Target, the bacterial Doc (death on curing) toxin: MSFTVVILHSAKIHLKDLKSYLTRQFSSATWQATYEQLKQAIRRLETQPYVGSIPEEIETLNLSQYRQVICGMNRIIYEVRDQTVYIHIIVDTRKNLQALLLKNLIQ

Starting binder, a 65-residue minibinder: MEEEEEGLTEEEAYEQKFQYRLAIKYLEQMIKNGKNPEKARKLLKKAKRRYRKAEKAKKRIRESQ

Predicted structure:
């Protein structure tokens, strides 16, 4: 069975920020290689949406509907609902999730 | 008469539910631990309001079957 994958607005912003960072700090070639790896990971979710594990910081909140897959130095946090995979977050694995989510609420 | 201003797309509703569900949990932990509890309670009220708005999004994005 095949799932539809939807990259949510926040994840598109994360990709744009990642592109800018990698191109500036390394090279366009580094970005292209990273983006290809991310596309392959997302494509895999079309057929294997449950391959990801629950992120530890989400599991400690007693939430179990969100999963992640690791892709190089980045992770993809997503939700499976019906036949659709919603991509919520694409960021470096070391980025603090709590700080990311609370930042915009404070304003 | 102003329903147009309150509508969310299916994608927006799932995105907001994710963000505010987690934010609520984090803020509840801050309050329980006594970390900036007055500020955290104010933000918690805001986050709960936004979460409820996302839950009310049009029914075609139902969160369960």
């Amino acid at each position: 069975m095949s799932f539809t994958v939807v990259i949510l607005h926040s994840a598109k912003i994360h990709l744009k920020d990642l592109k800018s960072y990698l191109t500036r700090q390394f090279s366009s070639a580094t970005w292209q290689a990273t983006y290809e790896q991310l596309k392959q990971a997302i494509r895999r979710l079309e057929t294997q949406p449950y391959v990801g594990s629950i992120p530890e910081e989400i599991e400690t909140l007693n939430l179990s509907q969100y999963r992640q897959v690791i892709c190089g130095m980045n992770r993809i946090i997503y939700e499976v609902r019906d036949q659709t995979v919603y991509i919520h977050i694409i960021v470096d694995t070391r980025k603090n999730l709590q700080a990311l989510l609370l930042k915009n609420l404070i304003q | 008469m102003e329903e147009e201003e309150e509508g969310l797309t299916e994608e927006e509703a799932y995105e907001q539910k994710f963000q505010y569900r987690l934010a609520i949990k984090y803020l509840e932990q801050m309050i329980k631990n006594g970390k900036n509890p007055e500020k955290a309670r104010k933000l918690l009220k805001k986050a709960k309001r936004r979460y409820r708005k996302a839950e009310k999004a049009k029914k075609r994005i139902r969160e369960s079957q």

The site spans strands and helices of the target. Val6, Ile77, Tyr86, His88 and Ile89 lie on the strands, along with the charged Glu79 and Arg81. Next to them, Ile58, Leu61, Leu63 and Tyr66 form a largely nonpolar patch that continues onto the helix carrying Leu97, Leu101, Leu102 and Leu105. The binder lays its first helix across this surface, while its second helix meets the target around Leu105. All structures and binding outcomes here are computed predictions, not measurements.

The first trial makes two mutations in the binder, Phe18Tyr and Glu63Pro, and the variant is predicted to associate far less readily than the starting design. Phe18, on the first helix, normally sits against target Tyr66, Ile77, His88 and Ile89, whereas Glu63, at the end of the second, makes no stable contact. The variant has no reliable docked structure to inspect. A hydroxyl may be hard to bury at position 18, and proline may disturb the helix end, but the effects cannot be separated. The starting sequence remains the working design.

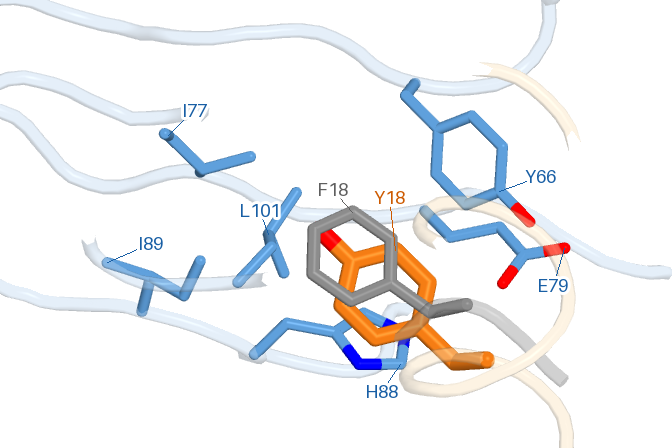
Phe18Tyr beside target Tyr66, Ile77, His88 and Ile89, with the old side chain in gray, the new in orange and target residues in blue. Each close-up shows one of several predicted models, with close polar atoms joined by dashes; the description keeps to bonds found in a majority of the models.

The predicted outcome of Tyr20Val with Gln29Val, both on the first helix, is a loss of binding. Tyr20 rests on target Leu105, which the shorter valine only grazes, and position 29 gives up its faint contact with target Thr60 and Leu61. Uncovering Leu105 seems the likelier cost, though valine is also a poor helix former at either position. Neither mutation is kept.

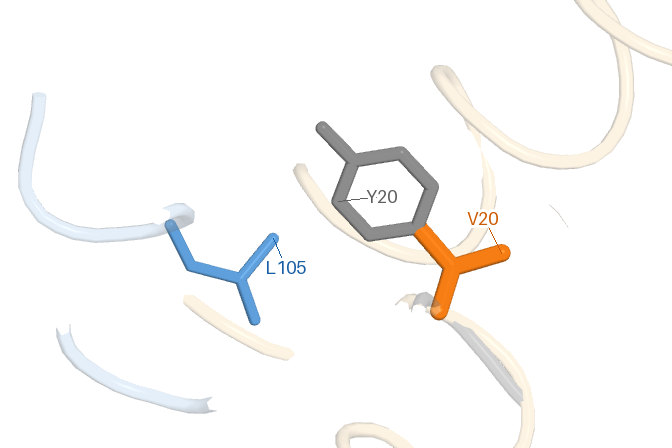
Tyr20Val and target Leu105.

Leu22Val with Arg62Ala appears inconsequential for predicted binding. Leu22 lies mid-interface among target Ile58, Leu63, Tyr66 and Leu101, and valine reaches only Leu101. Binder Arg21 now leans on target Tyr66, and Ala62 loses the arginine's marginal contact with target Arg81 and Asp82. Either a smaller nonpolar residue is tolerable at 22 or the other changes compensate. The working design stays as it is.

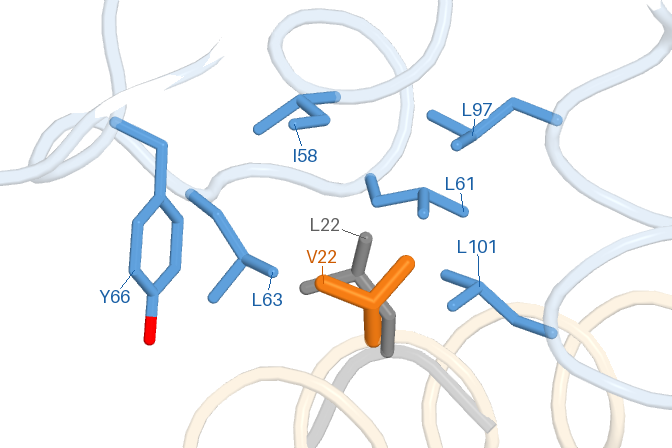
Leu22Val among target Ile58, Leu63, Tyr66 and Leu101.

With Tyr14Ile, the binder is predicted to hold the target more firmly. Isoleucine lies against the same strand residues as the tyrosine, target Arg81 and Tyr86, and farther along the helix binder Tyr26 picks up target Leu101. A compact aliphatic side chain may let the helix settle better, although the local contacts do not explain the gain. Ile14 enters the working design.

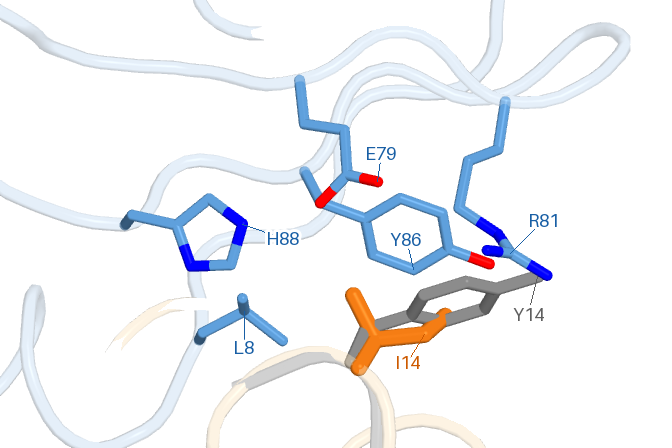
Tyr14Ile beside target Arg81 and Tyr86.

The variant carrying Gln19Tyr and Lys25Gln is predicted to associate less readily than the working design. Gln19 touches target Leu101, and tyrosine extends that to Ser10, Leu100 and Asn104. Gln25, however, keeps only target Leu61, where lysine also covered Leu63. Binder Glu15 loses a hydrogen bond to the target's His9 backbone, and binder Arg21 and Leu22 both lose their hold on target Tyr66. The ring may gain its contacts by nudging the helix out of place, or the lysine may be missed. Both mutations are dropped.

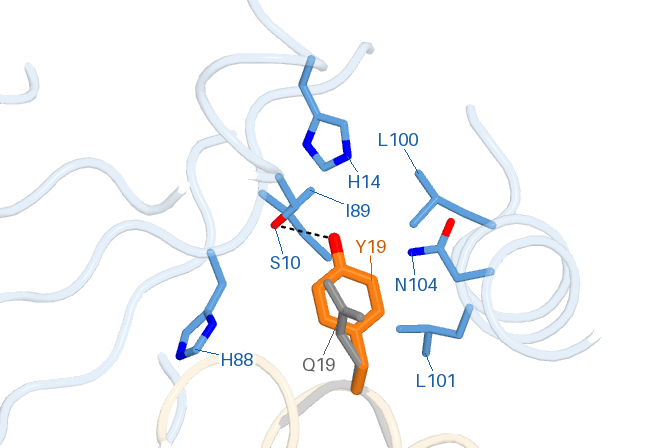
Gln19Tyr with target Ser10, Leu100, Leu101 and Asn104.

The computed outcome of Leu22Glu with Ala47Gln is a large loss of binding. No dependable complex emerges. Glutamate would put a charge in the nonpolar patch that Leu22 fills, while glutamine adds bulk where Ala47, on the second helix, fits against target Leu105. Either could be damaging, and neither is carried forward.

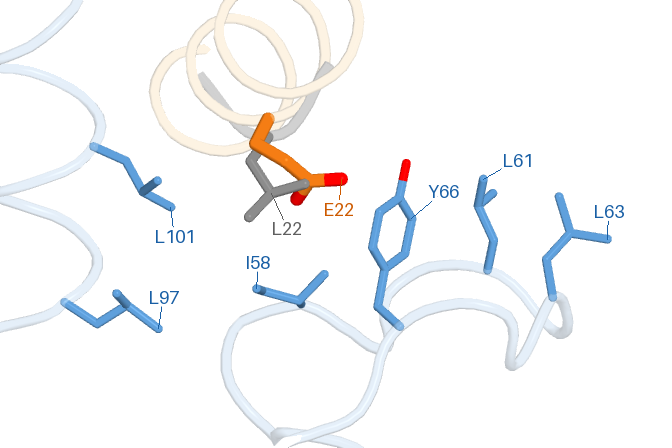
Leu22Glu with target Ile58, Leu63, Tyr66 and Leu101.

Tyr26Arg with Leu43Glu appears strongly detrimental to predicted binding. Tyr26 covers target Leu61, Gln98 and Leu101; arginine keeps Gln98 and finds Leu102 but abandons the other leucines. On the second helix, Glu43 no longer meets target Leu105 and Ile106, and binder Lys46 and Ala47 stop packing on Leu105 too, though Ala23 gains it. Both mutations bring charge to a greasy surface, which probably explains the result. The working design is unchanged.

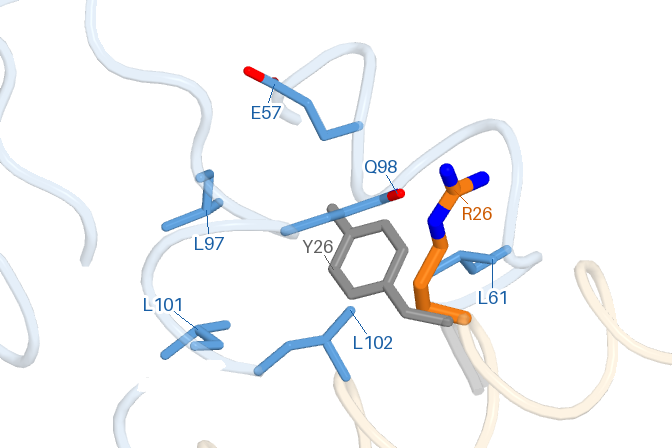
Tyr26Arg near target Leu61, Gln98, Leu101 and Leu102.

With Gln19Met, the modelled binder holds the target about as firmly as before. Methionine touches target Leu101 just as glutamine does, so the amide seems dispensable and a more hydrophobic chain of similar size adds little. Gln19 stays.

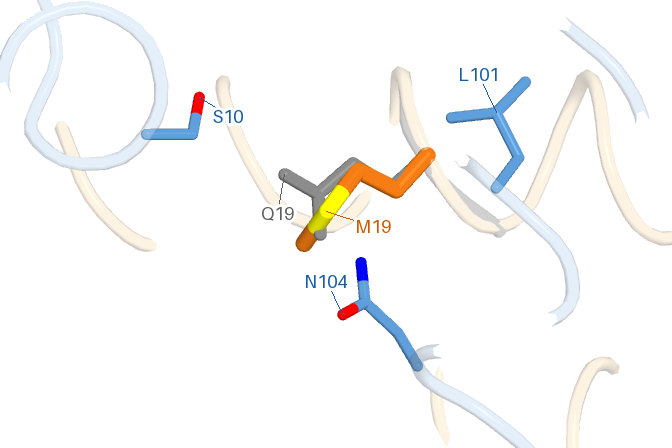
Gln19Met near target Ser10, Leu101 and Asn104.

The Arg21Glu variant is expected to associate about as readily as the working design. Like the arginine, glutamate lies against target Leu63 and hydrogen bonds to Tyr66. A tyrosine hydroxyl can both donate and accept, which may be why reversing the charge matters so little. Arg21 is retained.

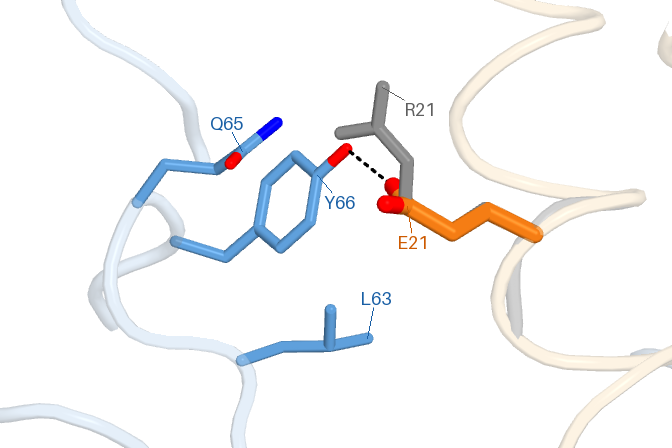
Arg21Glu with target Leu63, Gln65 and Tyr66.

The predicted outcome of Leu43Ile is a loss of binding. Leucine reaches from the second helix to target Leu105 and Ile106, while isoleucine keeps only Leu105. The two are equal in size and similarly hydrophobic, so shape is the likely cause, with isoleucine branching closer to the backbone. Leu43 stays.

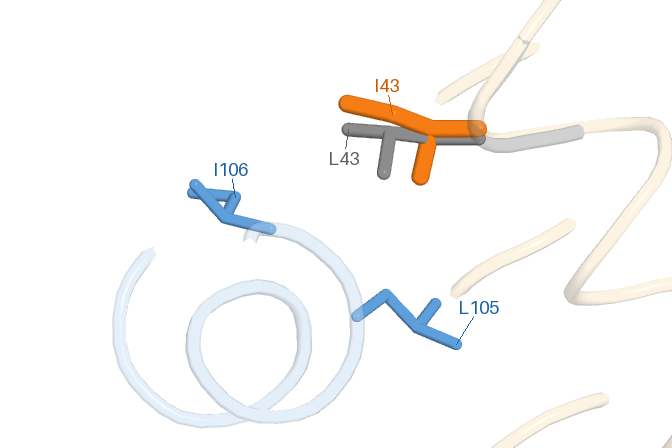
Leu43Ile against target Leu105 and Ile106.

Lys17Glu with Tyr26Phe appears beneficial to predicted binding. Lys17 has no lasting contact, whereas glutamate forms a salt bridge with target Arg81, albeit close to the like-charged Glu79. Phe26 keeps the tyrosine's contacts with target Leu61, Gln98 and Leu101 and adds Leu97, as might suit a ring without a hydroxyl among leucines. The credit cannot be divided, and both mutations join the working design.

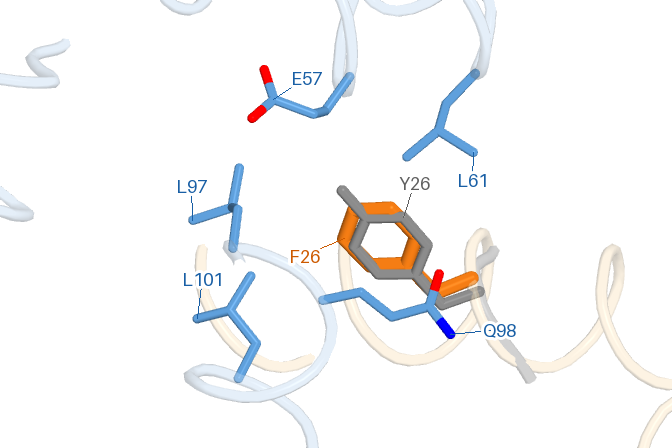
Tyr26Phe among target Leu61, Leu97, Gln98 and Leu101.

With Met1Asp and Leu22Arg, the binder is predicted to hold the target far less firmly. The variant cannot be placed on the target with any confidence. Met1 is on the terminal loop and makes no regular contact, so suspicion falls on the long, charged arginine replacing Leu22 in the nonpolar patch. Both are discarded.

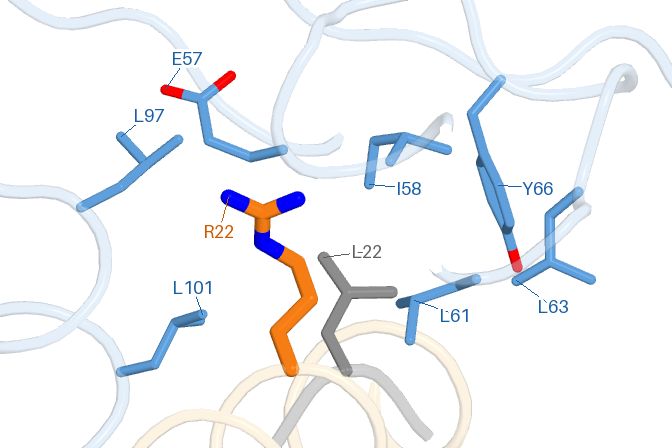
Leu22Arg with target Ile58, Leu63, Tyr66 and Leu101.

The variant with Phe18Asn and Lys25Val is predicted to associate much less readily than the working design. Its position on the target is uncertain, so only the old contacts can guide us. Asparagine is too small and polar to cover target Tyr66, Ile77, His88 and Ile89 as the ring does, and valine lacks the long stem that lysine lays over target Leu61 and Leu63. Both probably cost packing, and neither is kept.

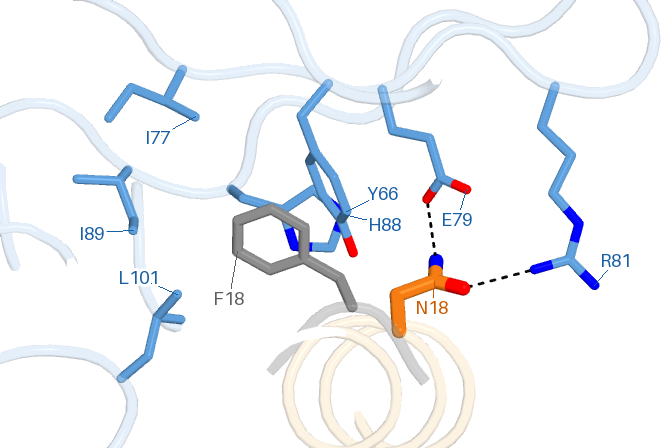
Phe18Asn with target Tyr66, Ile77, His88 and Ile89.

The modelled outcome of Leu27Phe with Lys46Tyr is a loss of binding. Phe27 meets target Leu102 as leucine did. Lys46, however, both rests on target Leu105 and hydrogen bonds to its backbone, and tyrosine does neither. Binder Leu43 and Ala47 also lose Leu105, while Arg21 gains packing on target Tyr66. The second helix seems to loosen, whether from losing the lysine or from the extra bulk at 27. The working design stands.

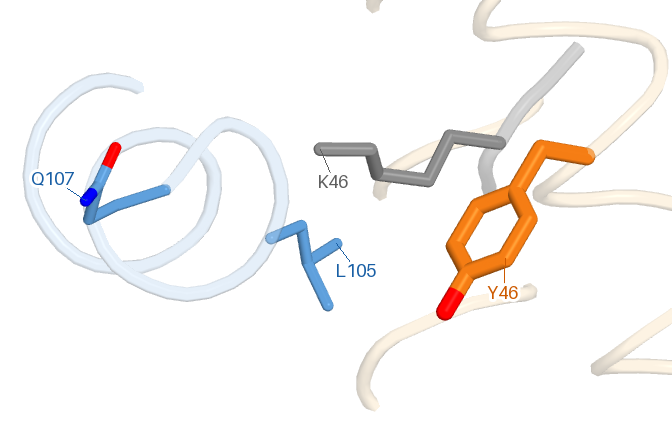
Lys46Tyr near target Leu105 and Gln107.

Leu22Glu with Leu27Ile appears highly detrimental to predicted binding. This time there is a structure to read: Glu22 keeps target Leu101 but loses Ile58, Leu63 and Tyr66, while Ile27 still touches Leu102. Nearby, binder Phe18 trades target Ile77 for Ile58, Arg21 shifts its packing from target Leu63 to Tyr66, and Gln19 hydrogen bonds to target Ser10. Valine at 22 shed the same contacts without a net penalty, so the charge is a likelier culprit than the lost packing alone. Neither mutation is adopted.

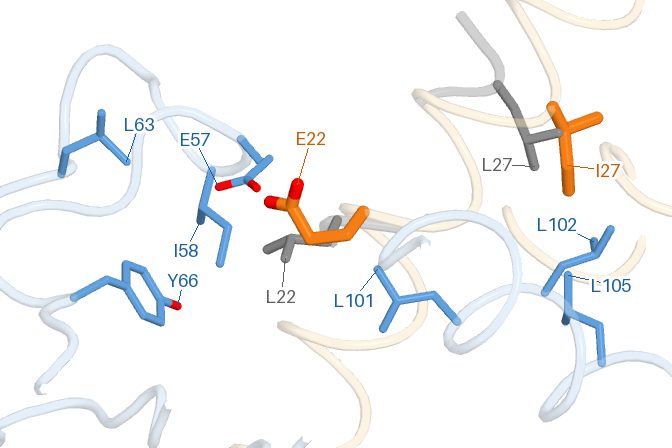
Leu22Glu and Leu27Ile with target Ile58, Leu63, Tyr66, Leu101 and Leu102.

With Arg21Glu, now in the design carrying Glu17 and Phe26, the binder is predicted to hold the target about as firmly. The contact with target Leu63 and the hydrogen bond to Tyr66 again survive. Binder Glu17 is no longer close to target Glu79, but this brings no evident benefit, and Arg21 remains.

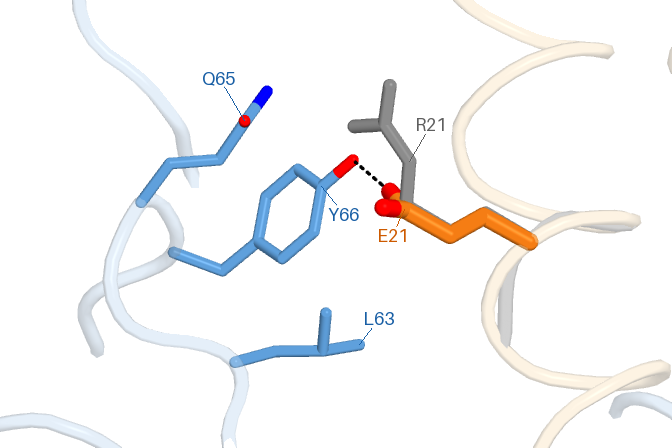
Arg21Glu beside target Leu63 and Tyr66.

The Lys58Met variant is predicted to associate more readily than the working design. Lys58, on the second helix, holds a positive charge near target Arg81, whereas the neutral methionine only brushes that residue. Binder Glu17 also loses its proximity to target Glu79, although binder Arg21 comes near Arg81. Relief of repulsion is a plausible explanation, since the methionine adds almost no packing. Met58 is carried forward.

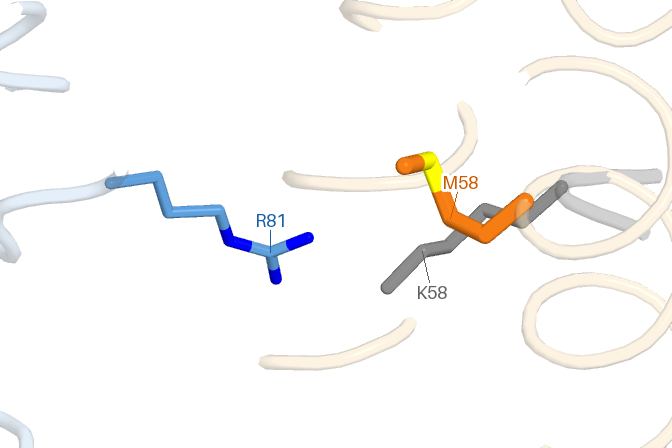
Lys58Met and target Arg81.

The predicted outcome of Glu17Pro with Leu22Ile is a large loss of binding. Proline removes the salt bridge to target Arg81 and, lacking a backbone NH, is likely to distort the first helix. Ile22 keeps target Ile58, Tyr66 and Leu101 but loses Leu63. Elsewhere, binder Arg50 loses a hydrogen bond to the target's Asn104 backbone, Glu15 gains packing on target His9, and Arg21 is no longer near target Arg81. Given the earlier tolerance of valine at 22, proline is the stronger suspect. Both mutations are set aside.

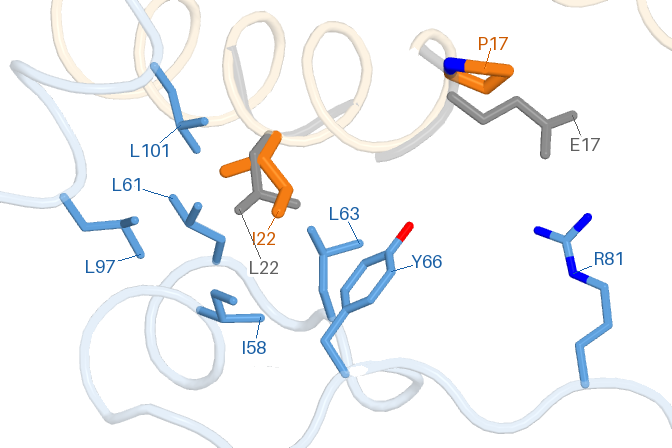
Leu22Ile and Glu17Pro with target Ile58, Leu63, Tyr66, Arg81 and Leu101.

The best design overall carries Tyr14Ile, Lys17Glu, Tyr26Phe and Lys58Met. It has a confidently modelled interface and is predicted to bind far better than the start.

Its sequence is: MEEEEEGLTEEEAIEQEFQYRLAIKFLEQMIKNGKNPEKARKLLKKAKRRYRKAEKAMKRIRESQ

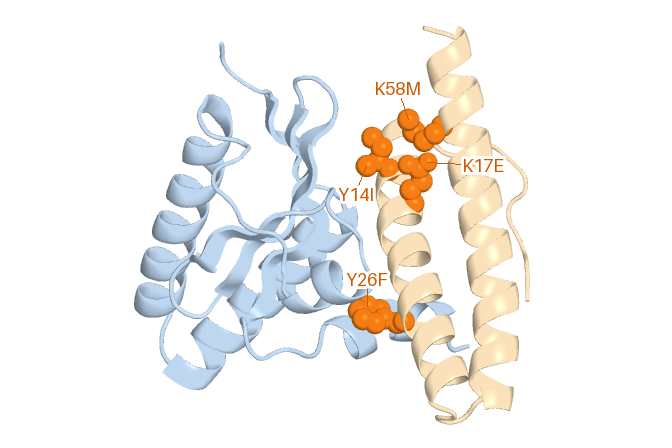
The final complex, with the target in pale blue, the binder in pale orange and the side chains that differ from the start as orange spheres.

For this target, the predictions favor a nonpolar face along the binder's first helix: isoleucine at 14 against target Arg81 and Tyr86, phenylalanine at 18 by target Tyr66 and Ile77, an aliphatic residue such as leucine at 22, and phenylalanine at 26 over target Leu61. Long side chains flank this face, with Lys25 covering target Leu61 and Leu63, and either arginine or glutamate at 21 bonding to target Tyr66. Position 19 accepts glutamine or methionine. Binder Glu11 and Glu15, never varied, contact the target around Leu8 and Ser10.

The predictions also favor enclosing target Leu105 with binder Tyr20, Leu43, Lys46 and Ala47, with leucine preferred to isoleucine at 43. Around target Arg81, they favor an acidic partner at 17 and a neutral residue at 58.

What they disfavor, mostly on the evidence of paired mutations, is charge at 22, 26 or 43, a polar group at 18, proline within the first helix, and changes that loosen the grip on target Leu105. Extra contacts from a bulkier side chain are no guarantee of stronger predicted binding when the neighboring residues lose theirs.